Changing a nanobody against an Lrp/AsnC family regulator

The target was an Lrp/AsnC family transcriptional regulator from the DPANN group, possibly a single domain of it.

Target sequence: MLLNKSAMVMCGCITMKAYVQVSLDSAREKEVLEKLQSLPEVIDVHILFGEWDMIAKIDLPNPEELGSFVIDKIRSLPGVKLTSTMVIAK

Starting nanobody, numbered sequentially along the chain: QVQLVESGGGLVQAGGSLRLSCAASGFTSDDYKMHWYRQAPGKEREWVAAIYWRSGRTHYADSVKGRFTISRDNAKNTVYLQMNSLKPEDTAVYYCNVRPIGDEPYSPNYWGQGTQVTVSS

The two are predicted to dock like this:
């Protein structure tokens, strides 16, 4: 097991998954979808019907970096009005 | 567990091409988001390209759009980065990264050891 250098180097940090709901203040769903999908930390994104316009599943090391990511990389996107973050329990 | 083996790096003249490979094994999830990153000396690691394994959807950093193509071969569990019109600014160690898309609250974030790409002027 420890003889495999690739497994030792390739075993990255354990990361946490969270959902971020996104509402838009304009009809920019396609642009925002593409931008979110391009972010390495965003591992899945869906357009929704209802109160929220989109939901993103994100993968980050800890709650502090999650908060910073949402502010700096999601809320900063043109057209994003509100976000709501939920950490996955199970 | 996921294991990643990178290859294809080397020395190439500006304007040339290289194809990087990242062979992956040990997948236990149905879907993955796979990435290439690069890190030049004295710089922070930067994201280059991504592919969603199941859908095949691809995304690129602005600096490489139109020159680099990420692709996959499902039969070989391998992701490729075709790099065309290479510039000296593309010189870096290139890393493969795999992130499972599953519903588990925590999962490993897997990285390869990197392969050196050097573009001479």

All structures and outcomes here were computed, and no binding was measured in the laboratory.

The first trial made G102N in the binder's CDR3, where the glycine backbone had hydrogen-bonded to target K17 and K57. The modelled interface improved, and this became the parent sequence. Asparagine kept the backbone bond to K57 and reached K17 with its side chain, while binder P100 lost its bond to K17. A small amide that accepts hydrogen bonds probably suited this lysine-rich spot.

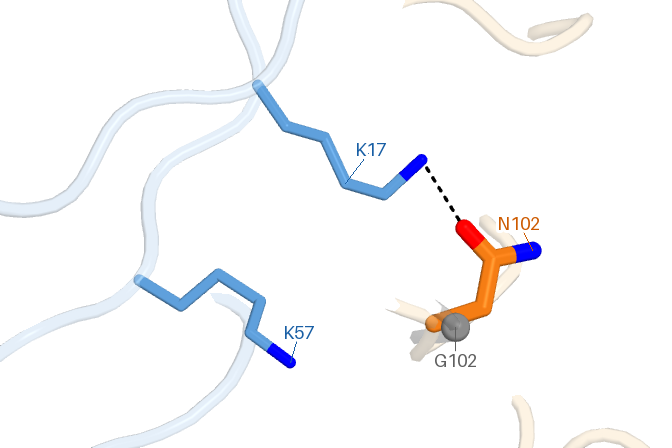
G102N beside target K17 and K57, with the old side chain gray, the new one orange and target residues blue. Here and below, any dashes link polar atoms that lie close in one sampled model; the discussion ignores those that don't recur across predictions.

The second trial combined N102W with S107N, also in CDR3. N102 had bonded to target K17 and K57, and S107 to T15 and K17. Computed binding went down sharply, and the parent sequence stayed. The nanobody could no longer be placed reliably. Tryptophan may have crowded the lysines, or asparagine may have disturbed the pairing with T15, but the effects could not be separated.

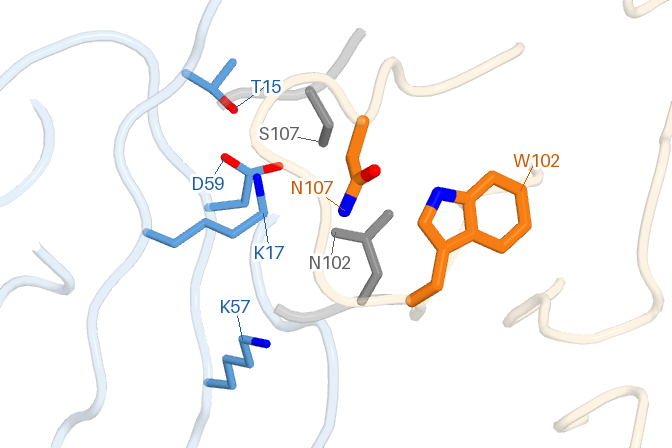
N102W and S107N with target T15, K17, K57 and D59.

Next came K33D in CDR1 with P100T in CDR3. Binder K33 had hydrogen-bonded to the backbone of target Q37, L39 and V42, whereas P100 only grazed K17 and I43. The pair was predicted to be severely damaging and was dropped. No dependable complex emerged. Aspartate cannot donate hydrogen bonds to backbone carbonyls as lysine does, a plausible cause, although P100T may have contributed.

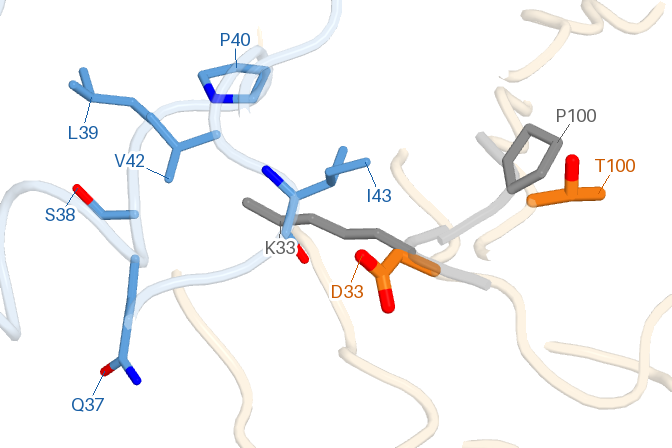
K33D and P100T overlaid on the parent pose, near target Q37, L39, V42 and I43.

The fourth trial, K33R, kept the positive charge on the binder residue that bonded to target Q37, L39 and V42. The modelled interface deteriorated greatly, so lysine remained. The binding position became uncertain, suggesting that charge was not enough. Arginine's broad, flat tip may not fit where a compact ammonium group sat among carbonyls.

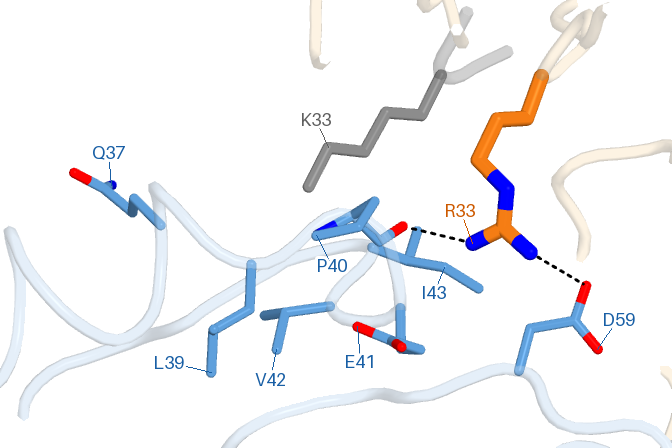
K33R near target Q37, L39, P40 and V42.

K33M then put an uncharged chain of similar size in place of that lysine and its bonds to the target backbone. Computed binding fell steeply, and the change was discarded. Again there was no trustworthy placement. Methionine resembles lysine in shape but donates no side-chain hydrogen bonds, so shape alone also seemed insufficient.

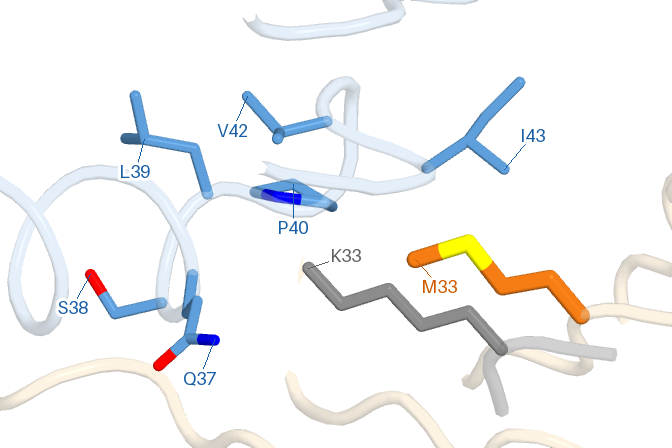
K33M near target Q37, L39, V42 and I43.

The sixth trial reversed a charge in CDR2 with R57D, at a binder arginine that only brushed target Q37. This was predicted to be tolerated, with no clear gain, and the parent sequence kept arginine. Aspartate made equally faint contact with Q37, so the position probably contributed little at this stage.

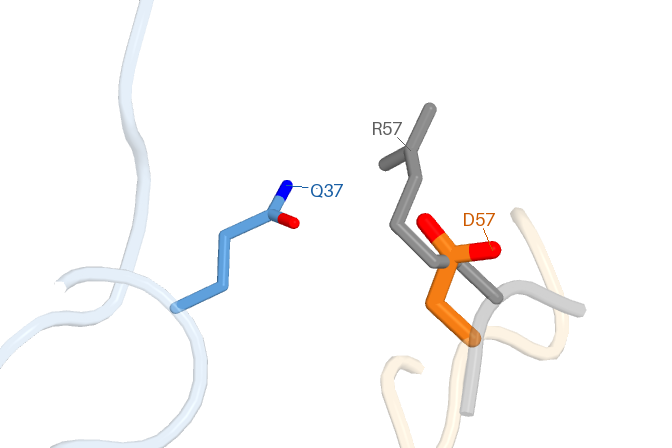
R57D beside target Q37.

The seventh trial paired N109D and Y110I in CDR3. N109 had bonded backbone to backbone with target C13 and rested against T15, while Y110 had no consistent contact. The pair was predicted to be advantageous, and both entered the parent sequence. D109 retained those contacts and added packing against I14, I110 stayed off the target, and the backbone of binder E104 gained a bond to K17. The loop may have settled more closely along the target strand, but neither change could be credited individually.

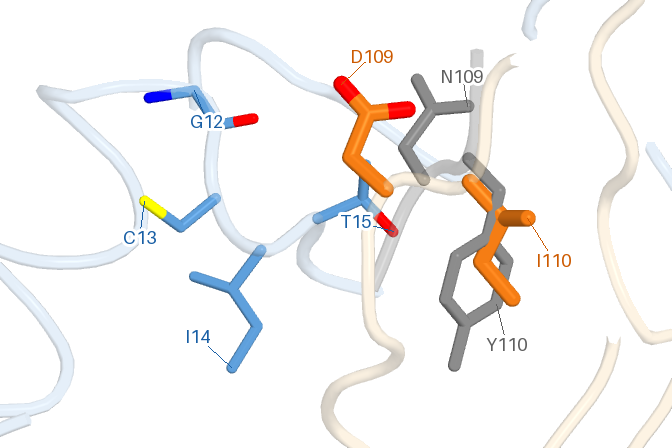
N109D and Y110I with target G12, C13, I14 and T15.

P105K replaced a CDR3 proline that paired with the backbone of target K17 and lay against I88 and K90. The modelled interface deteriorated badly, and proline was retained. The nanobody shifted, leaving the lysine only skimming G12, C13, T15 and K17. Binder H35 and W47 came off target P40, and new contacts around E34, Q37 and S38 did not compensate. The proline ring had probably both shaped the loop and seated it against I88.

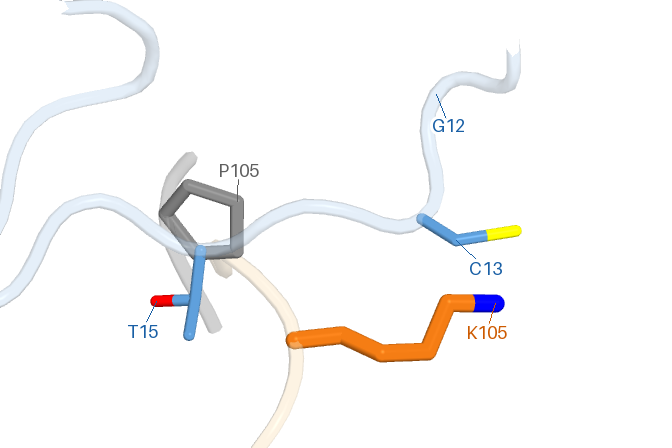
P105K near target G12, C13 and T15, with the old binder overlaid on the new pose.

The ninth trial, K33Y, offered an aromatic ring and a hydroxyl where the binder lysine bonded to target Q37, L39 and V42 and now also leaned on I43. It was predicted to be highly damaging and went no further. No convincing arrangement of the complex was found. A hydroxyl on a rigid ring presumably could not reproduce the reach and bonding of the lysine tip.

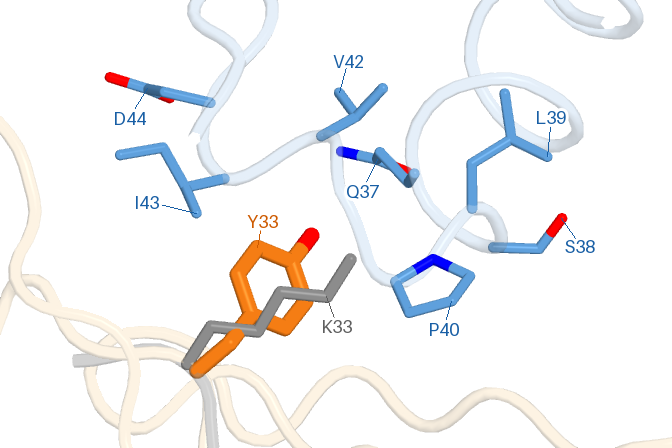
K33Y overlaid on the parent pose, near target Q37, L39, V42 and I43.

P105L put a hydrophobic side chain at the binder position that met target K17, I88 and K90. Computed binding went far down, leaving the parent sequence unchanged. Leucine kept a backbone bond to K17 but lay against G12 instead of I88, and the nanobody slipped away from P40 as it had with P105K. Hydrophobicity apparently could not replace the proline ring.

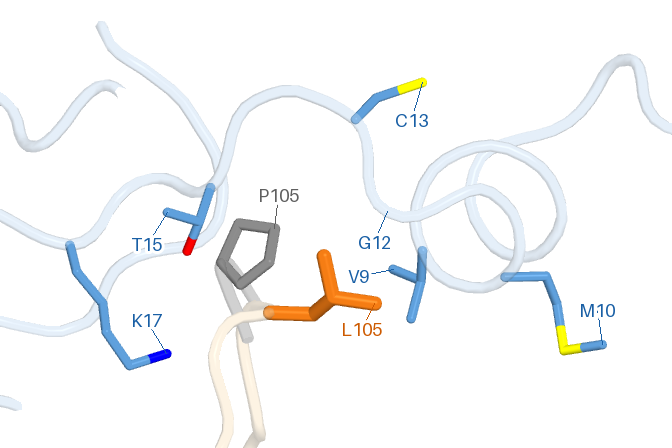
P105L near target G12, C13, T15 and K17, with the old binder overlaid on the new pose.

Y106F removed the hydroxyl from a CDR3 tyrosine that lay against target K5, I14 and M16. The modelled interface held about level, and tyrosine stayed in the parent sequence. Phenylalanine still covered I14 and M16 but no longer K5, and binder H35 picked up a bond to the backbone of P40. The ring therefore seemed to supply the useful contact.

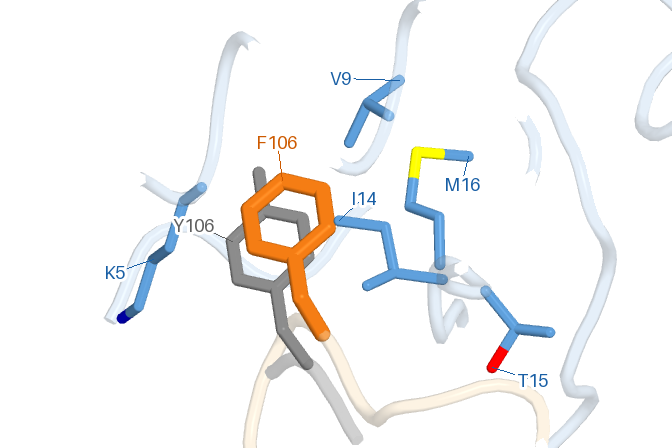
Y106F with target K5, I14 and M16.

The twelfth trial combined K33R with S107E. Binder K33 had engaged target Q37, L39, V42 and I43, and S107 had bonded to T15 and K17. Together they were predicted to be very damaging, and neither was kept. The nanobody had no reliable position. Because K33R had done this alone, the trial revealed little about glutamate at 107.

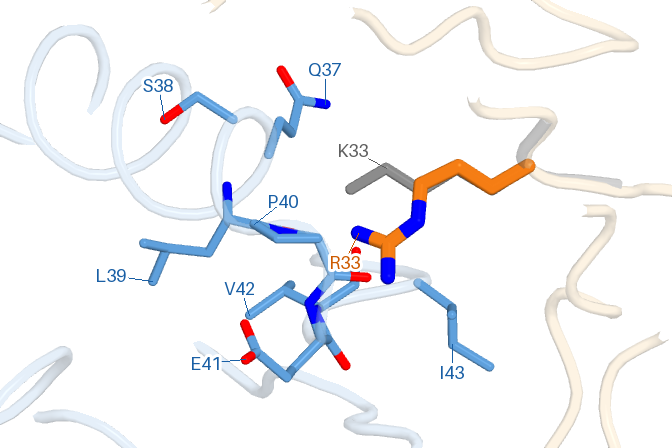
K33R overlaid on the parent pose, near target Q37, L39, V42 and I43.

H35Y enlarged a CDR1 ring that rested on target P40. Computed binding went up, and the change joined the parent sequence. Tyrosine kept the packing and hydrogen-bonded to the P40 backbone, something histidine had done only in some models. The backbone bond to target Q37 passed from binder K33 to binder H59. Aromatic rings sit well against proline, and the longer side chain may have reached the backbone more easily.

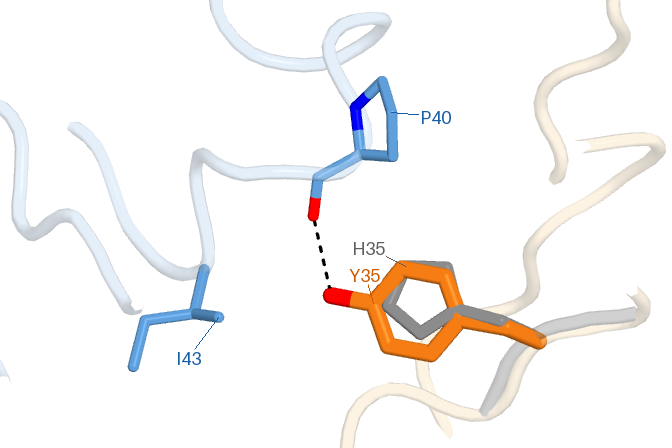
H35Y beside target P40 and I43, with the old binder overlaid on the new pose.

P105S placed a small polar residue where the binder proline paired with target K17 and rested on I88. The modelled interface deteriorated greatly, and the change was set aside. Serine preserved both contacts and even bonded to the I88 backbone. However, binder N102 lost its bonds to K17 and K57, and binder R99 lost a salt bridge with target D59, while binder I101 gained a bond to K57. As with lysine and leucine, losing proline's rigidity seemed to affect contacts well beyond position 105.

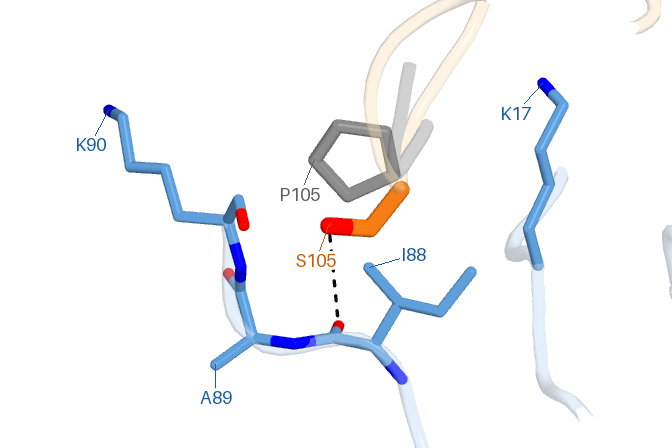
P105S with target K17, I88, A89 and K90.

E104I changed a CDR3 glutamate whose contact was a backbone hydrogen bond to target K17. Computed binding dropped heavily, so glutamate stayed. The complex could not be modelled with confidence. A backbone contact alone did not explain this, though a branched, hydrophobic residue may have distorted the loop or removed a helpful charge near the target's lysines.

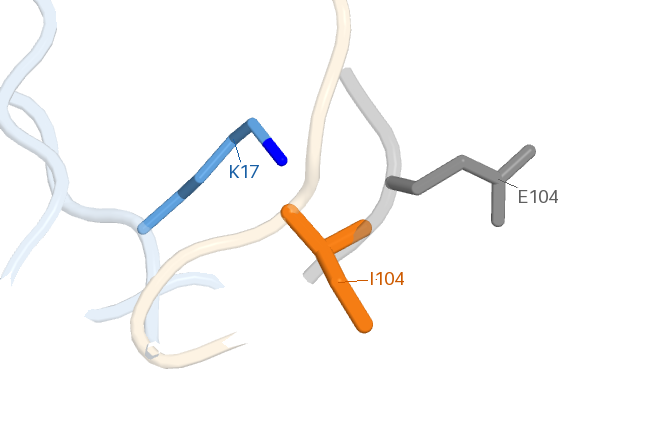
E104I overlaid on the parent pose, beside target K17.

P100F replaced the CDR3 proline that lightly touched target K17 and I43. It was predicted to be advantageous and was carried into the parent sequence. Phenylalanine made equally little contact there. Elsewhere, binder Y52 and R57 gained hydrogen bonds to target Q37, and Y52 also packed against it, while binder K33 lost its packing on I43 and R99 its salt bridge with target D59. The benefit was probably indirect, since the ring's own target contacts did not account for it.

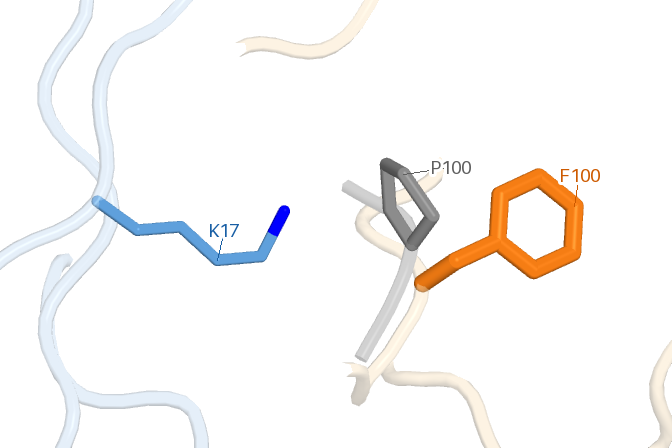
P100F beside target K17.

N102Y put an aromatic ring in place of the binder asparagine that bonded to target K17 and K57. The modelled interface deteriorated severely, and asparagine was kept. Tyrosine hardly reached either lysine, and backbone bonds to them from binder F100 and I101 did not make up the loss. The position seemed to favor small residues, consistent with the earlier trial containing tryptophan.

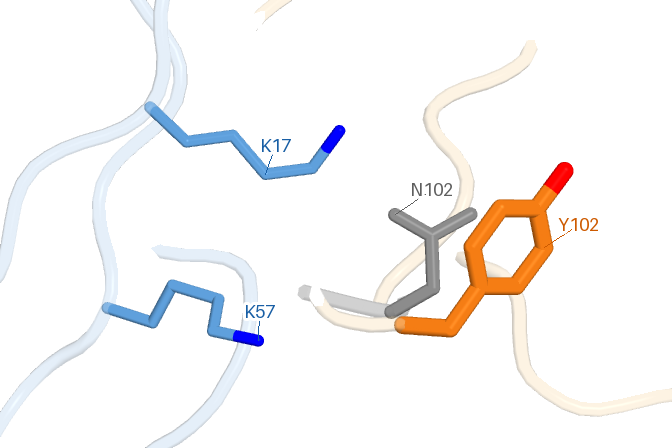
N102Y with target K17 and K57.

The best design overall carried H35Y, P100F, G102N, N109D and Y110I. Its computed binding was far above that of the starting nanobody, and its interface was predicted with confidence.

Final sequence: QVQLVESGGGLVQAGGSLRLSCAASGFTSDDYKMYWYRQAPGKEREWVAAIYWRSGRTHYADSVKGRFTISRDNAKNTVYLQMNSLKPEDTAVYYCNVRFINDEPYSPDIWGQGTQVTVSS

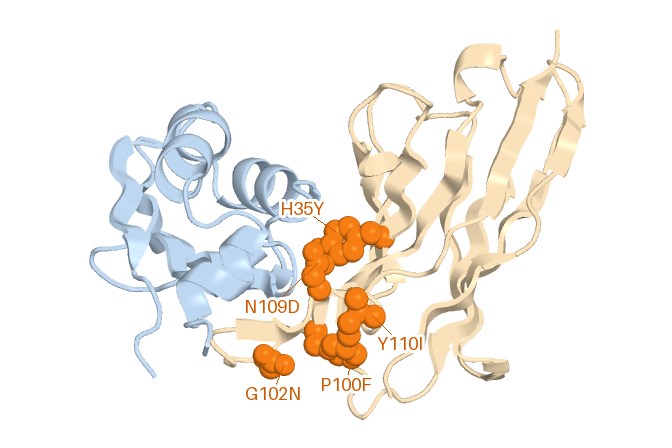
The final complex, with the target pale blue, the binder pale orange and side chains that differ from the start as orange spheres.

Around target Q37 to V42, the predictions favored a binder lysine at 33 bonding to the backbone, with arginine, methionine and tyrosine all poor substitutes. They also favored tyrosine at 35, which joined W47 against target P40. Binder Y52, R57 and H59 gathered around Q37, and R57, despite its earlier minor role, ended in a salt bridge with target E34.

Along target C13 to K17, the predictions favored a CDR3 that paired backbone to backbone through P105, S107 and D109, the last introduced together with I110. They favored a small amide at 102 facing target K17 and K57, with binder D103 also engaging K57, an aromatic ring at 106 over M16, and phenylalanine at 100, apparently for indirect reasons. They argued against replacing binder K33 or P105, putting a large ring at 102, or exchanging E104 for isoleucine.